# Tuning a helical minibinder against a Bacteroidota response regulator

The starting design is an 80-residue minibinder that lays its first two helices against a Bacteroidota response regulator, a protein with a CheY-like receiver domain and a helix-turn-helix DNA-binding domain. The target sequence may cover only part of that protein. All structures and binding effects here are model predictions, so experiments could show something different.

Target sequence: MTNSTRQKLTALTKNAALANKLAALQAIDIELPTIFIVHDLNTMTVEYMSPRGEQFLGFTVNDLKSLGSEYFSKFFNPDDVADYLPKVLSLLHDNDNDEKLVCFFQQARASEKHEWKWFLSSTKIFLRNEQNVPSHIITNATPIDPQYHITSKVNRLLQEKDFLKKNEAFFNMLTKREIEILRLIALGKNSIEIAFILHISEKTVVTHRRNLRSKLNVQTSYDITKFAQAFDLI

Starting binder: NRIRRLLERARRAIEIVDDVPDADPEKKKILLKMVKIFWPAVKKIRDKGEDDDDDDDDRDRVRDLDRRLDRLERDLDRNR

In silico complex, binder last:
């Protein structure tokens, strides 16, 4: 028995539960229409990546392992991380149920030369150590970018998410009064009704409507409704 | 509002790490590693943000979160 073969047998004996789970995943992975990633939480490294994921990133799993924790900053949009990091931390801290999922949208790209692509992802605990502390998580990443011939409802959800990201700066220029008026327009109120509700003149409402349309760079009531929906005003 | 929302989420992340009991240092180390991997990216978004005006509140929040992270790391190193 060679030293390399003995080292493999020793590793399998020490990590039999992990090896069994990874073997089962690897056996069926190519038949599944999603990307799986397994992370070792002690080293913060990629333990497993679906072949479709390797193809998307342009790196083998061995290359990804050597990146260590830089994997996260290299391939993923940091704006999305702030949305889901507290939820993943809560999953790891407070969860006695390994079947609980955290679901989120995220953007990934192979390099800075590529456009961000949208994925719908979910994460759960994959394995715990002998002290019952999570040692691995598994994440799936399903591409939902328009290039994948997505249904109209999925595309609409993606368009809302993308709309929010692209238009956040314009929305943040609105005053509190302009936000109130934006909400009332989206609820179908006309300028006279808004003036009554807010206790201001109709002329003042018309001025605010003009200003908010200019700040948001929008022309139609439909566009106003898109802003109100995207920013949770209605 | 964007920078404030980002910093609030970072604050929540740090609070979750802080909430892990000191008697469970292995879990606390894992969660702290996750926050520390992403915290530089969060600060970078603040620095590049469209809110480049001199908002001392946001700068104070970043400094406070930095200090809390440094304290958590030092406490874990002492309690090995």
């Amino acid at each position: 028995m060679t030293n390399s073969t003995r080292q493999k047998l020793t590793a399998l004996t020490k990590n039999a539960a992990l090896a069994n789970k990874l073997a089962a995943l690897q056996a069926i992975d190519i038949e599944l229409p999603t990307i799986f990633i397994v992370h070792d939480l002690n080293t913060m490294t990629v333990e497993y990546m679906s072949p479709r994921g390797e193809q998307f990133l342009g790196f083998t799993v061995n290359d990804l392992k050597s990146l260590g924790s830089e994997y996260f900053s290299k391939f993923f949009n940091p704006d999305d991380v702030a949305d889901y990091l507290p939820k993943v931390l809560s999953l790891l801290h407070d969860n006695d149920n390994d079947e609980k999922l955290v679901c989120f949208f995220q953007q990934a790209r192979a390099s800075e030369k590529h456009e961000w692509k949208w994925f719908l992802s979910s994460t759960k605990i994959f394995l715990r150590n002998e002290q019952n502390v999570p040692s691995h998580i598994i994440t799936n990443a399903t591409p939902i970018d328009p290039q994948y011939h997505i249904t109209s409802k999925v595309n609409r959800l993606l368009q809302e998410k993308d709309f929010l990201k692209k238009n956040e700066a314009f929305f943040n220029m609105l005053t509190k009064r302009e936000i109130e008026i934006l909400r009332l327009i989206a609820l179908g109120k006309n300028s006279i009704e808004i003036a009554f509700i807010l206790h201001i003149s109709e002329k003042t409402v018309v001025t605010h409507r003009r200003n908010l349309r200019s700040k948001l760079n929008v022309q139609t009531s439909y566009d106003i409704t898109k802003f109100a929906q995207a920013f949770d005003l209605i | 509002n964007r920078i404030r929302r980002l910093l609030e989420r970072a604050r929540r992340a740090i609070e979750i790490v802080d909430d892990v009991p000191d008697a469970d240092p292995e879990k606390k180390k894992i969660l702290l590693k996750m926050v520390k991997i992403f915290w530089p990216a969060v600060k970078k978004i603040r620095d590049k943000g469209e809110d480049d005006d001199d908002d001392d509140d946001d700068r104070d929040r970043v400094r406070d979160l930095d200090r809390r992270l440094d304290r958590l790391e030092r406490d874990l190193d002492r309690n090995r």

On the binder's first helix, Arg2, Arg5 and Arg9 form salt bridges with an acidic patch of target Asp79, Asp83 and Glu168, while Ile16 rests on target Pro86, Leu89, Ser90 and His93. The second helix presents Leu31, Met34, Ile37 and Phe38 to a largely nonpolar surface that includes target Met44, Phe72, Leu85, Leu89 and Leu92. Each step is built on and compared with the current lead, initially this design.

## Step 1: p.Asp19Tyr/p.Asp24Ala

These swaps are expected to reduce affinity sharply. In the lead, Asp19 ends the first helix with a hydrogen bond to target His93, and loop residue Asp24 only grazes target Val133. Replacing the carboxylate with a bulky ring may cost that bond, but the variant cannot be placed reliably enough to tell.

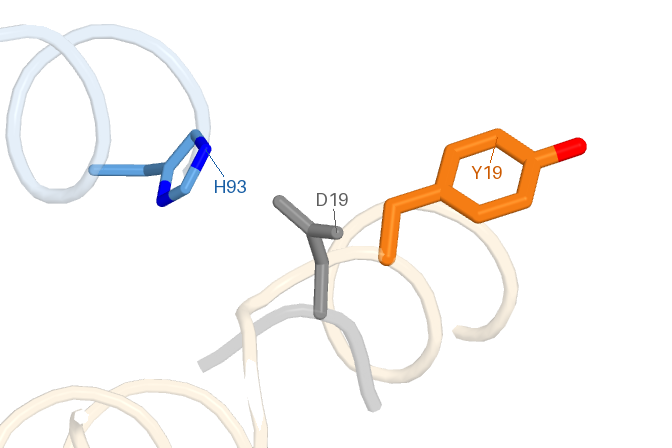
The p.Asp19Tyr swap beside target His93, with the old side chain gray, the new one orange and target residues blue. The close-ups each come from a single predicted structure, whose polar contacts are dashed; the text counts only contacts that most of the models share.

## Step 2: p.Val20Asn/p.Pro21Ser

A large drop in affinity is predicted here too. Both positions lie in the loop between the helices, where Val20 leans on target His93 and Pro21 brushes it. The variant's binding mode is uncertain, though a more polar, more flexible loop could plausibly loosen this corner.

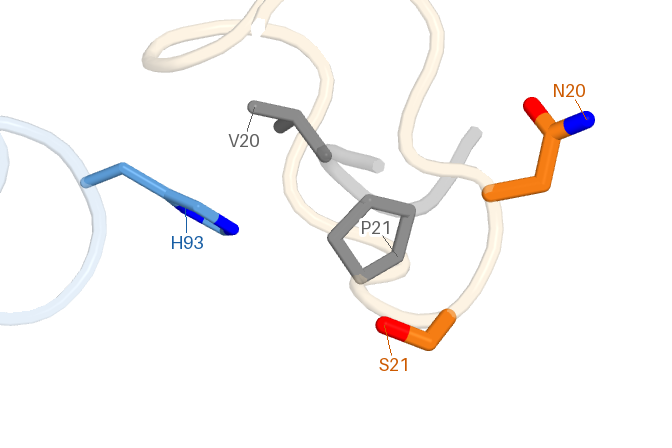
The p.Val20Asn/p.Pro21Ser swaps near target His93, with the variant laid onto the earlier design's pose.

## Step 3: p.Arg2Glu/p.Ile16Val

This pair is expected to reduce affinity greatly. Glutamate reverses the charge that paired with target Asp79 and Glu168, and valine shortens the side chain lying across target Pro86 and Leu89. With no dependable model of the complex, either could be responsible.

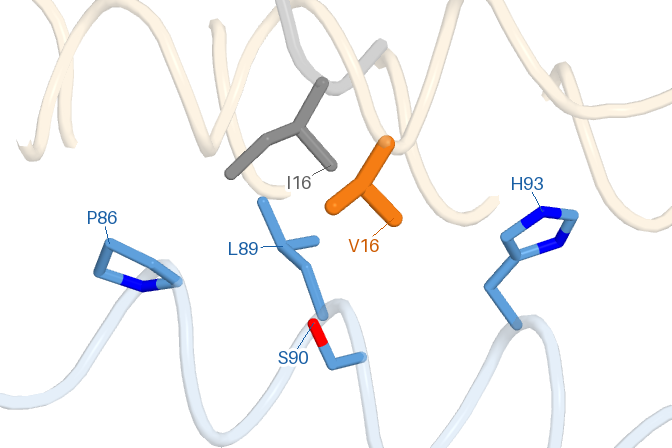
The p.Ile16Val swap with target Pro86, Leu89, Ser90 and His93.

## Step 4: p.Glu26Pro/p.Leu31Phe

Predicted affinity falls steeply. In the second helix, Pro26 gives up the glutamate's hydrogen bond to target Asn129. Phe31 still meets target Leu89, Leu92 and His93, but binder Val35 and Ile45 lose their packing further along. The larger ring may be displacing the helix, although proline could also disturb it.

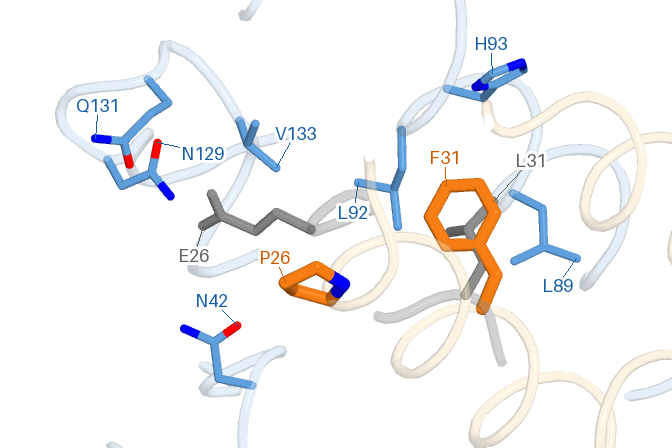
The p.Glu26Pro/p.Leu31Phe swaps with target residues including Leu89, Leu92, His93 and Asn129.

## Step 5: p.Asp19Gly/p.Ala41Ser

Together, these swaps are expected to reduce affinity. Gly19 has no side chain to hydrogen-bond with target His93. On the second helix, Ser41 scarcely reaches target Pro78, where alanine was packed, and a hydroxyl has little to offer that nonpolar ring. Both losses may contribute.

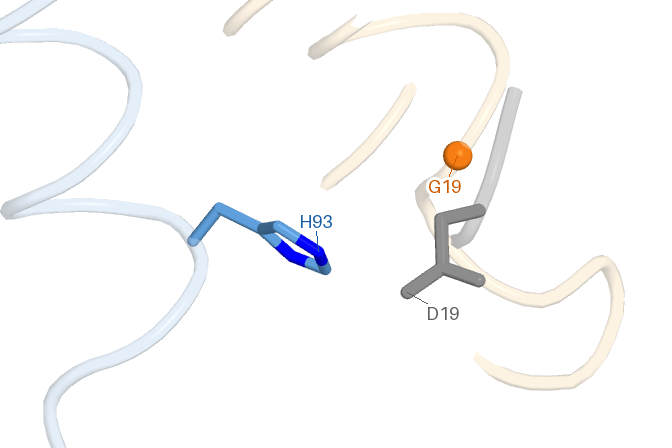
The p.Asp19Gly swap beside target His93.

## Step 6: p.Arg2Glu/p.Phe38Met

Affinity is expected to stay about the same. Glu2 loses the salt bridges and sits near the like charge of target Asp79, though a backbone hydrogen bond forms with target Glu168. Met38 keeps target Leu85 and trades Phe72 and Val81 for Ala82, remaining a nonpolar filler. Since Glu2 is tolerated here, the shortened Ile16 becomes the likelier culprit in step 3.

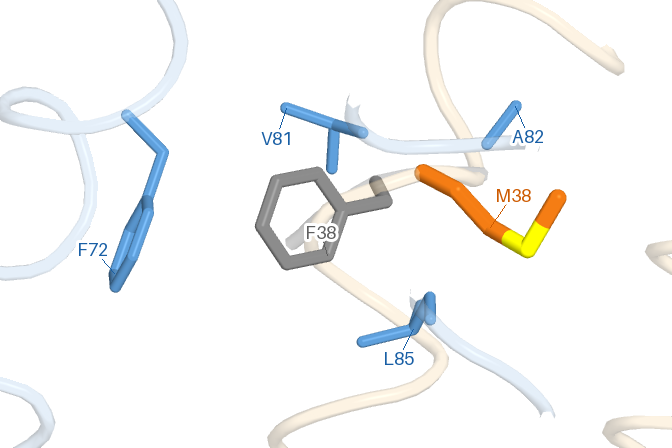
The p.Phe38Met swap among target Phe72, Val81, Ala82 and Leu85.

## Step 7: p.Ala13Ser/p.Lys33Arg

The prediction is for essentially unchanged affinity. Ser13, like alanine, makes only glancing contact with target Leu85, Pro86 and Leu89. On the second helix, Arg33 does what lysine did, lying along target Met44 and hydrogen-bonding to the backbone of target Asn42. Either long, basic side chain seems to serve.

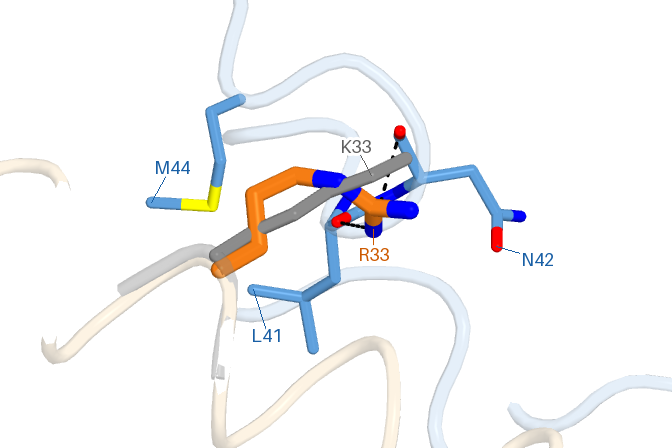
The p.Lys33Arg swap with target Leu41, Asn42 and Met44.

## Step 8: p.Phe38Met/p.Ile45Asn

This combination is expected to reduce affinity. Met38 settles on target Ala82 and Leu85, just as in the neutral step 6. Asn45, late in the second helix, gives up isoleucine's packing against target Pro78 and Asp79, so suspicion falls mainly on this polar replacement.

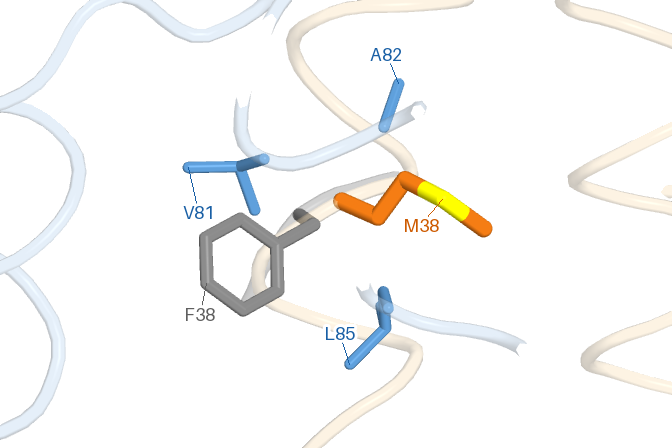
The p.Phe38Met swap near target Val81, Ala82 and Leu85, with the old binder laid onto the new pose.

## Step 9: p.Leu31Phe/p.Lys33Thr

Much weaker binding is predicted. Thr33 loses the bond to the target's Asn42 backbone and hardly reaches Met44. Phe31 keeps the leucine's partners, but binder Val35 again comes away from target Leu89. That recurrence suggests the ring fits poorly, although the threonine may share the blame.

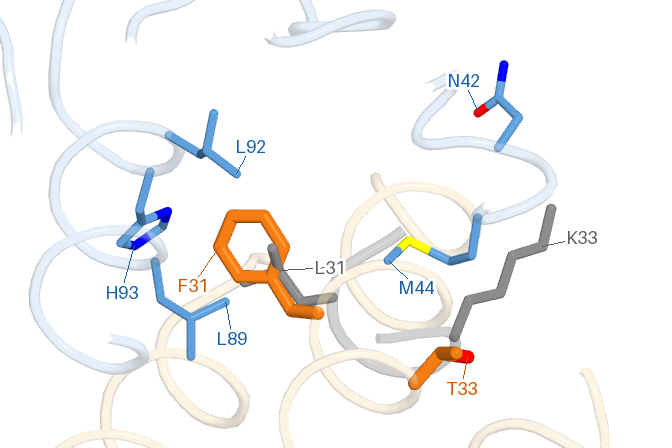
The p.Leu31Phe/p.Lys33Thr swaps with target Asn42, Met44, Leu89, Leu92 and His93.

## Step 10: p.Lys27Gln/p.Glu50Asn

The expected result is a major reduction in affinity. Lys27, early in the second helix, hydrogen-bonds to the backbone of target His93 and rests on target Val133, whereas loop residue Glu50 merely skims target Ala169. The variant has no trustworthy placement, but losing the lysine's reach and charge seems the likelier cause.

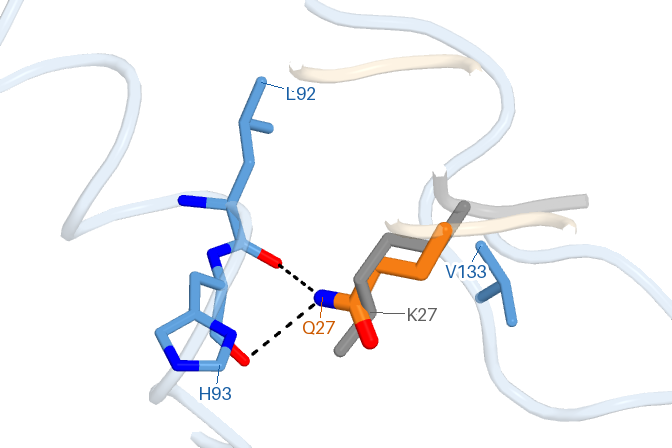
The p.Lys27Gln swap with target Leu92, His93 and Val133.

## Step 11: p.Arg12Glu/p.Ala13Ser

These swaps are expected to enhance affinity. On the first helix, Arg12 had no lasting target contact, while Glu12 packs against target Pro86 and is joined there by binder Arg9. Ser13 remains marginal and brought no gain in step 7, which points toward the glutamate. Its methylenes may suit the proline ring, and its charge may steady an arginine-rich helix. Binder Arg2 lets go of target Glu168, yet the variant becomes the current lead, carrying both swaps forward.

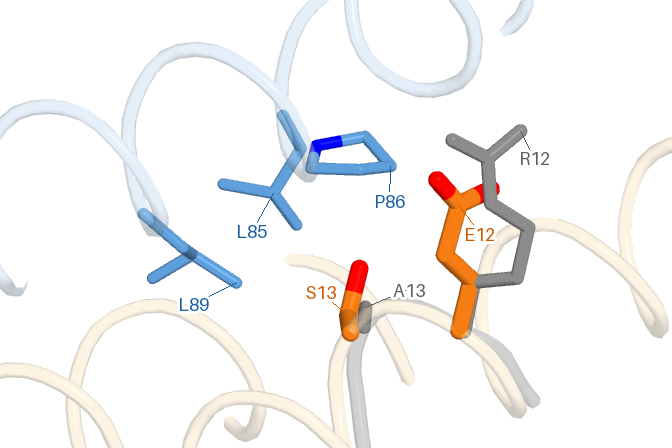
The p.Arg12Glu/p.Ala13Ser swaps beside target Leu85, Pro86 and Leu89.

## Step 12: p.Glu15Asp/p.Ala41Met

Predicted affinity rises with this pair. Position 15, on the first helix, makes no steady target contact with either acid. In the current lead, Ala41 only just reaches target Pro78, but Met41 packs against both Pro78 and Ser73. The longer nonpolar side chain probably fills space that alanine and serine leave empty, although it is not tested alone. Both swaps are kept in the new lead.

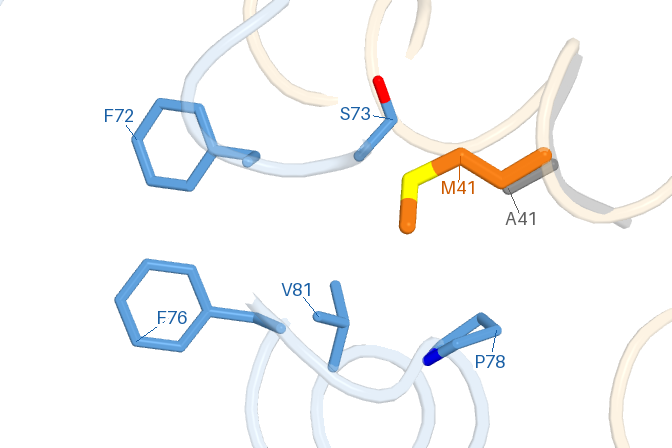
The p.Ala41Met swap with target Phe72, Ser73, Phe76, Pro78 and Val81.

## Step 13: p.Glu12Arg/p.Leu31Ala

Affinity is expected to drop heavily. Restoring Arg12 removes that position's contact with target Pro86, and Ala31 is too small to fill the space against target Leu89 and Leu92. Binder Asp19 and Lys27 also lose their hydrogen bonds to target His93, suggesting that the disturbance spreads beyond the swapped sites.

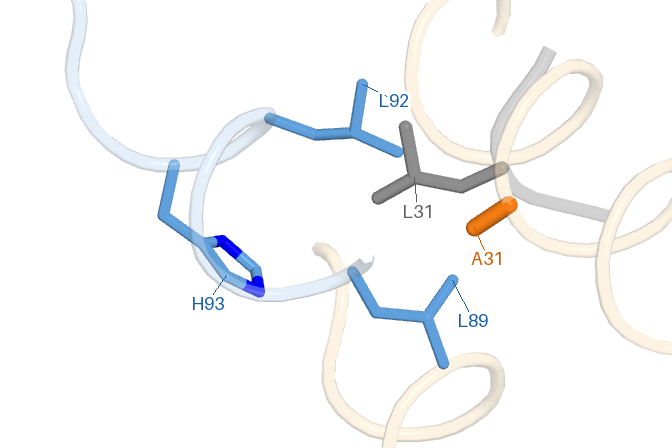
The p.Leu31Ala swap facing target Leu89, Leu92 and His93.

## Step 14: p.Leu6Phe/p.Leu31Val

A large reduction in affinity is expected. Phe6, on the first helix, gains packing on target Ala82, which leucine only brushed, but binder Arg2 and Arg5 lose their salt bridges to the target aspartates. Val31 falls short of snug contact with target Leu89 and Leu92. Larger and smaller residues at position 31 have all fared badly, suggesting a close fit for leucine, though each came with another swap.

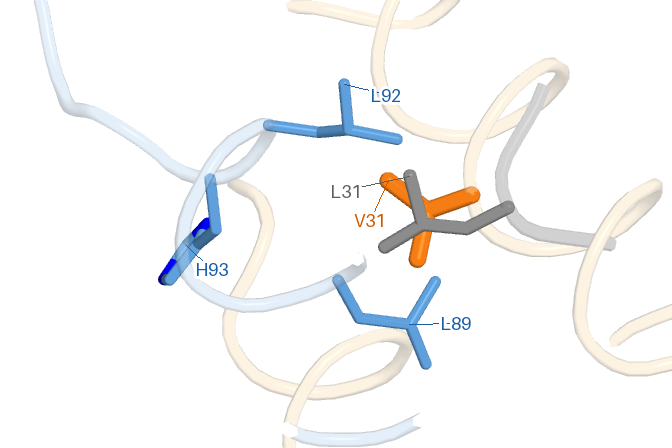
The p.Leu31Val swap facing target Leu89, Leu92 and His93.

## Step 15: p.Arg9Gly/p.Ile37Arg

The pair is expected to leave affinity roughly unchanged. Gly9 gives up packing on target Ala82, and binder Arg5 loses its bridges to target Asp79 and Asp83. Arg37 stays against target Met44 and Ser69, presumably through its aliphatic stem, but loses Phe72. New packing by binder Arg2, Leu6 and Ser13 may compensate. The current lead stands.

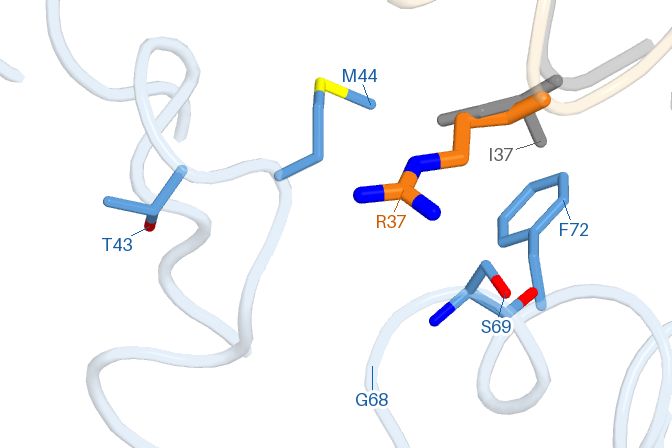
The p.Ile37Arg swap with target residues including Met44, Ser69 and Phe72.

## Step 16: p.Asp19Met/p.Ile37Phe

These swaps are expected to reduce affinity. Met19 forfeits the hydrogen bond to target His93. Phe37 keeps isoleucine's contacts with target Met44, Ser69 and Phe72, but binder Met34 and Phe38 lose packing on target Leu85 and Ala82, respectively. Crowding may contribute, though every variant lacking Asp19 has fared worse.

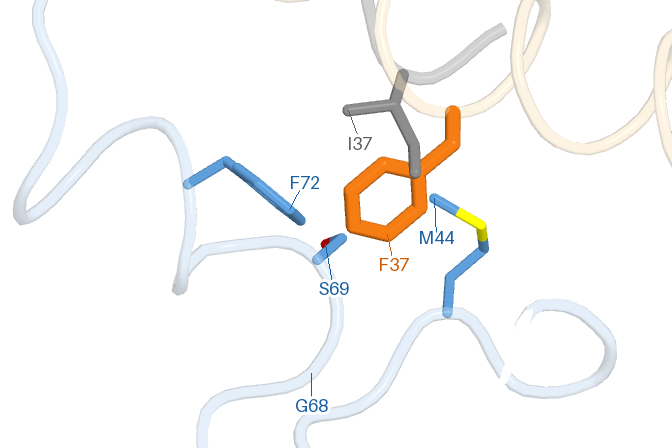
The p.Ile37Phe swap with target Met44, Gly68, Ser69 and Phe72.

## The final design: p.Arg12Glu/p.Ala13Ser/p.Glu15Asp/p.Ala41Met

The lead from step 12 is the best overall. Its interface is modelled with confidence, and it is predicted to bind much more strongly than the starting design.

Final binder: NRIRRLLERARESIDIVDDVPDADPEKKKILLKMVKIFWPMVKKIRDKGEDDDDDDDDRDRVRDLDRRLDRLERDLDRNR

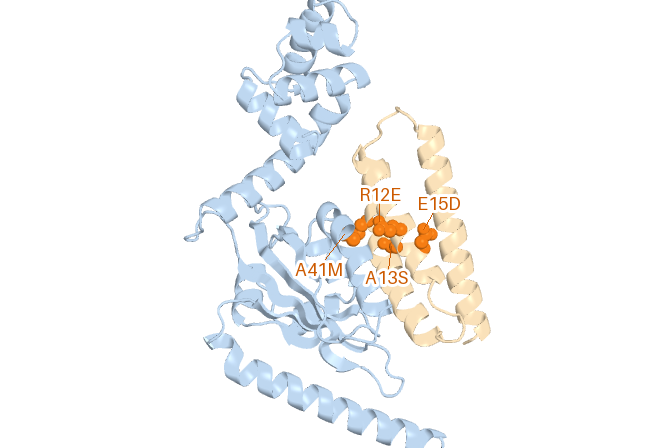
The final complex, with the target pale blue, the binder pale orange and side chains that differ from the start as orange spheres.

## What this target wants from a binder

The predictions favor a closely fitted nonpolar core, with binder Ile16 and Leu31 against target Leu89, and Met34 spanning target Met44, Leu85, Leu89 and Leu92. Near target Pro78 they favor the nonpolar reach of Met41 and Ile45, and beside target Pro86, glutamate at position 12.

Around the edges, they favor Asp19, Val20 and Lys27 against target His93, and lysine or arginine at position 33 to reach the target's Asn42 backbone. There seems to be more latitude at binder Arg2 and Arg9, while position 37 tolerates arginine and position 38 methionine.

The changes to avoid appear to be resizing Leu31, shortening Ile16 or Lys33, replacing Asp19 or Lys27, and putting polar residues at positions 20, 21 or 45. Because every swap came paired with another, these individual preferences remain inferences from the predictions.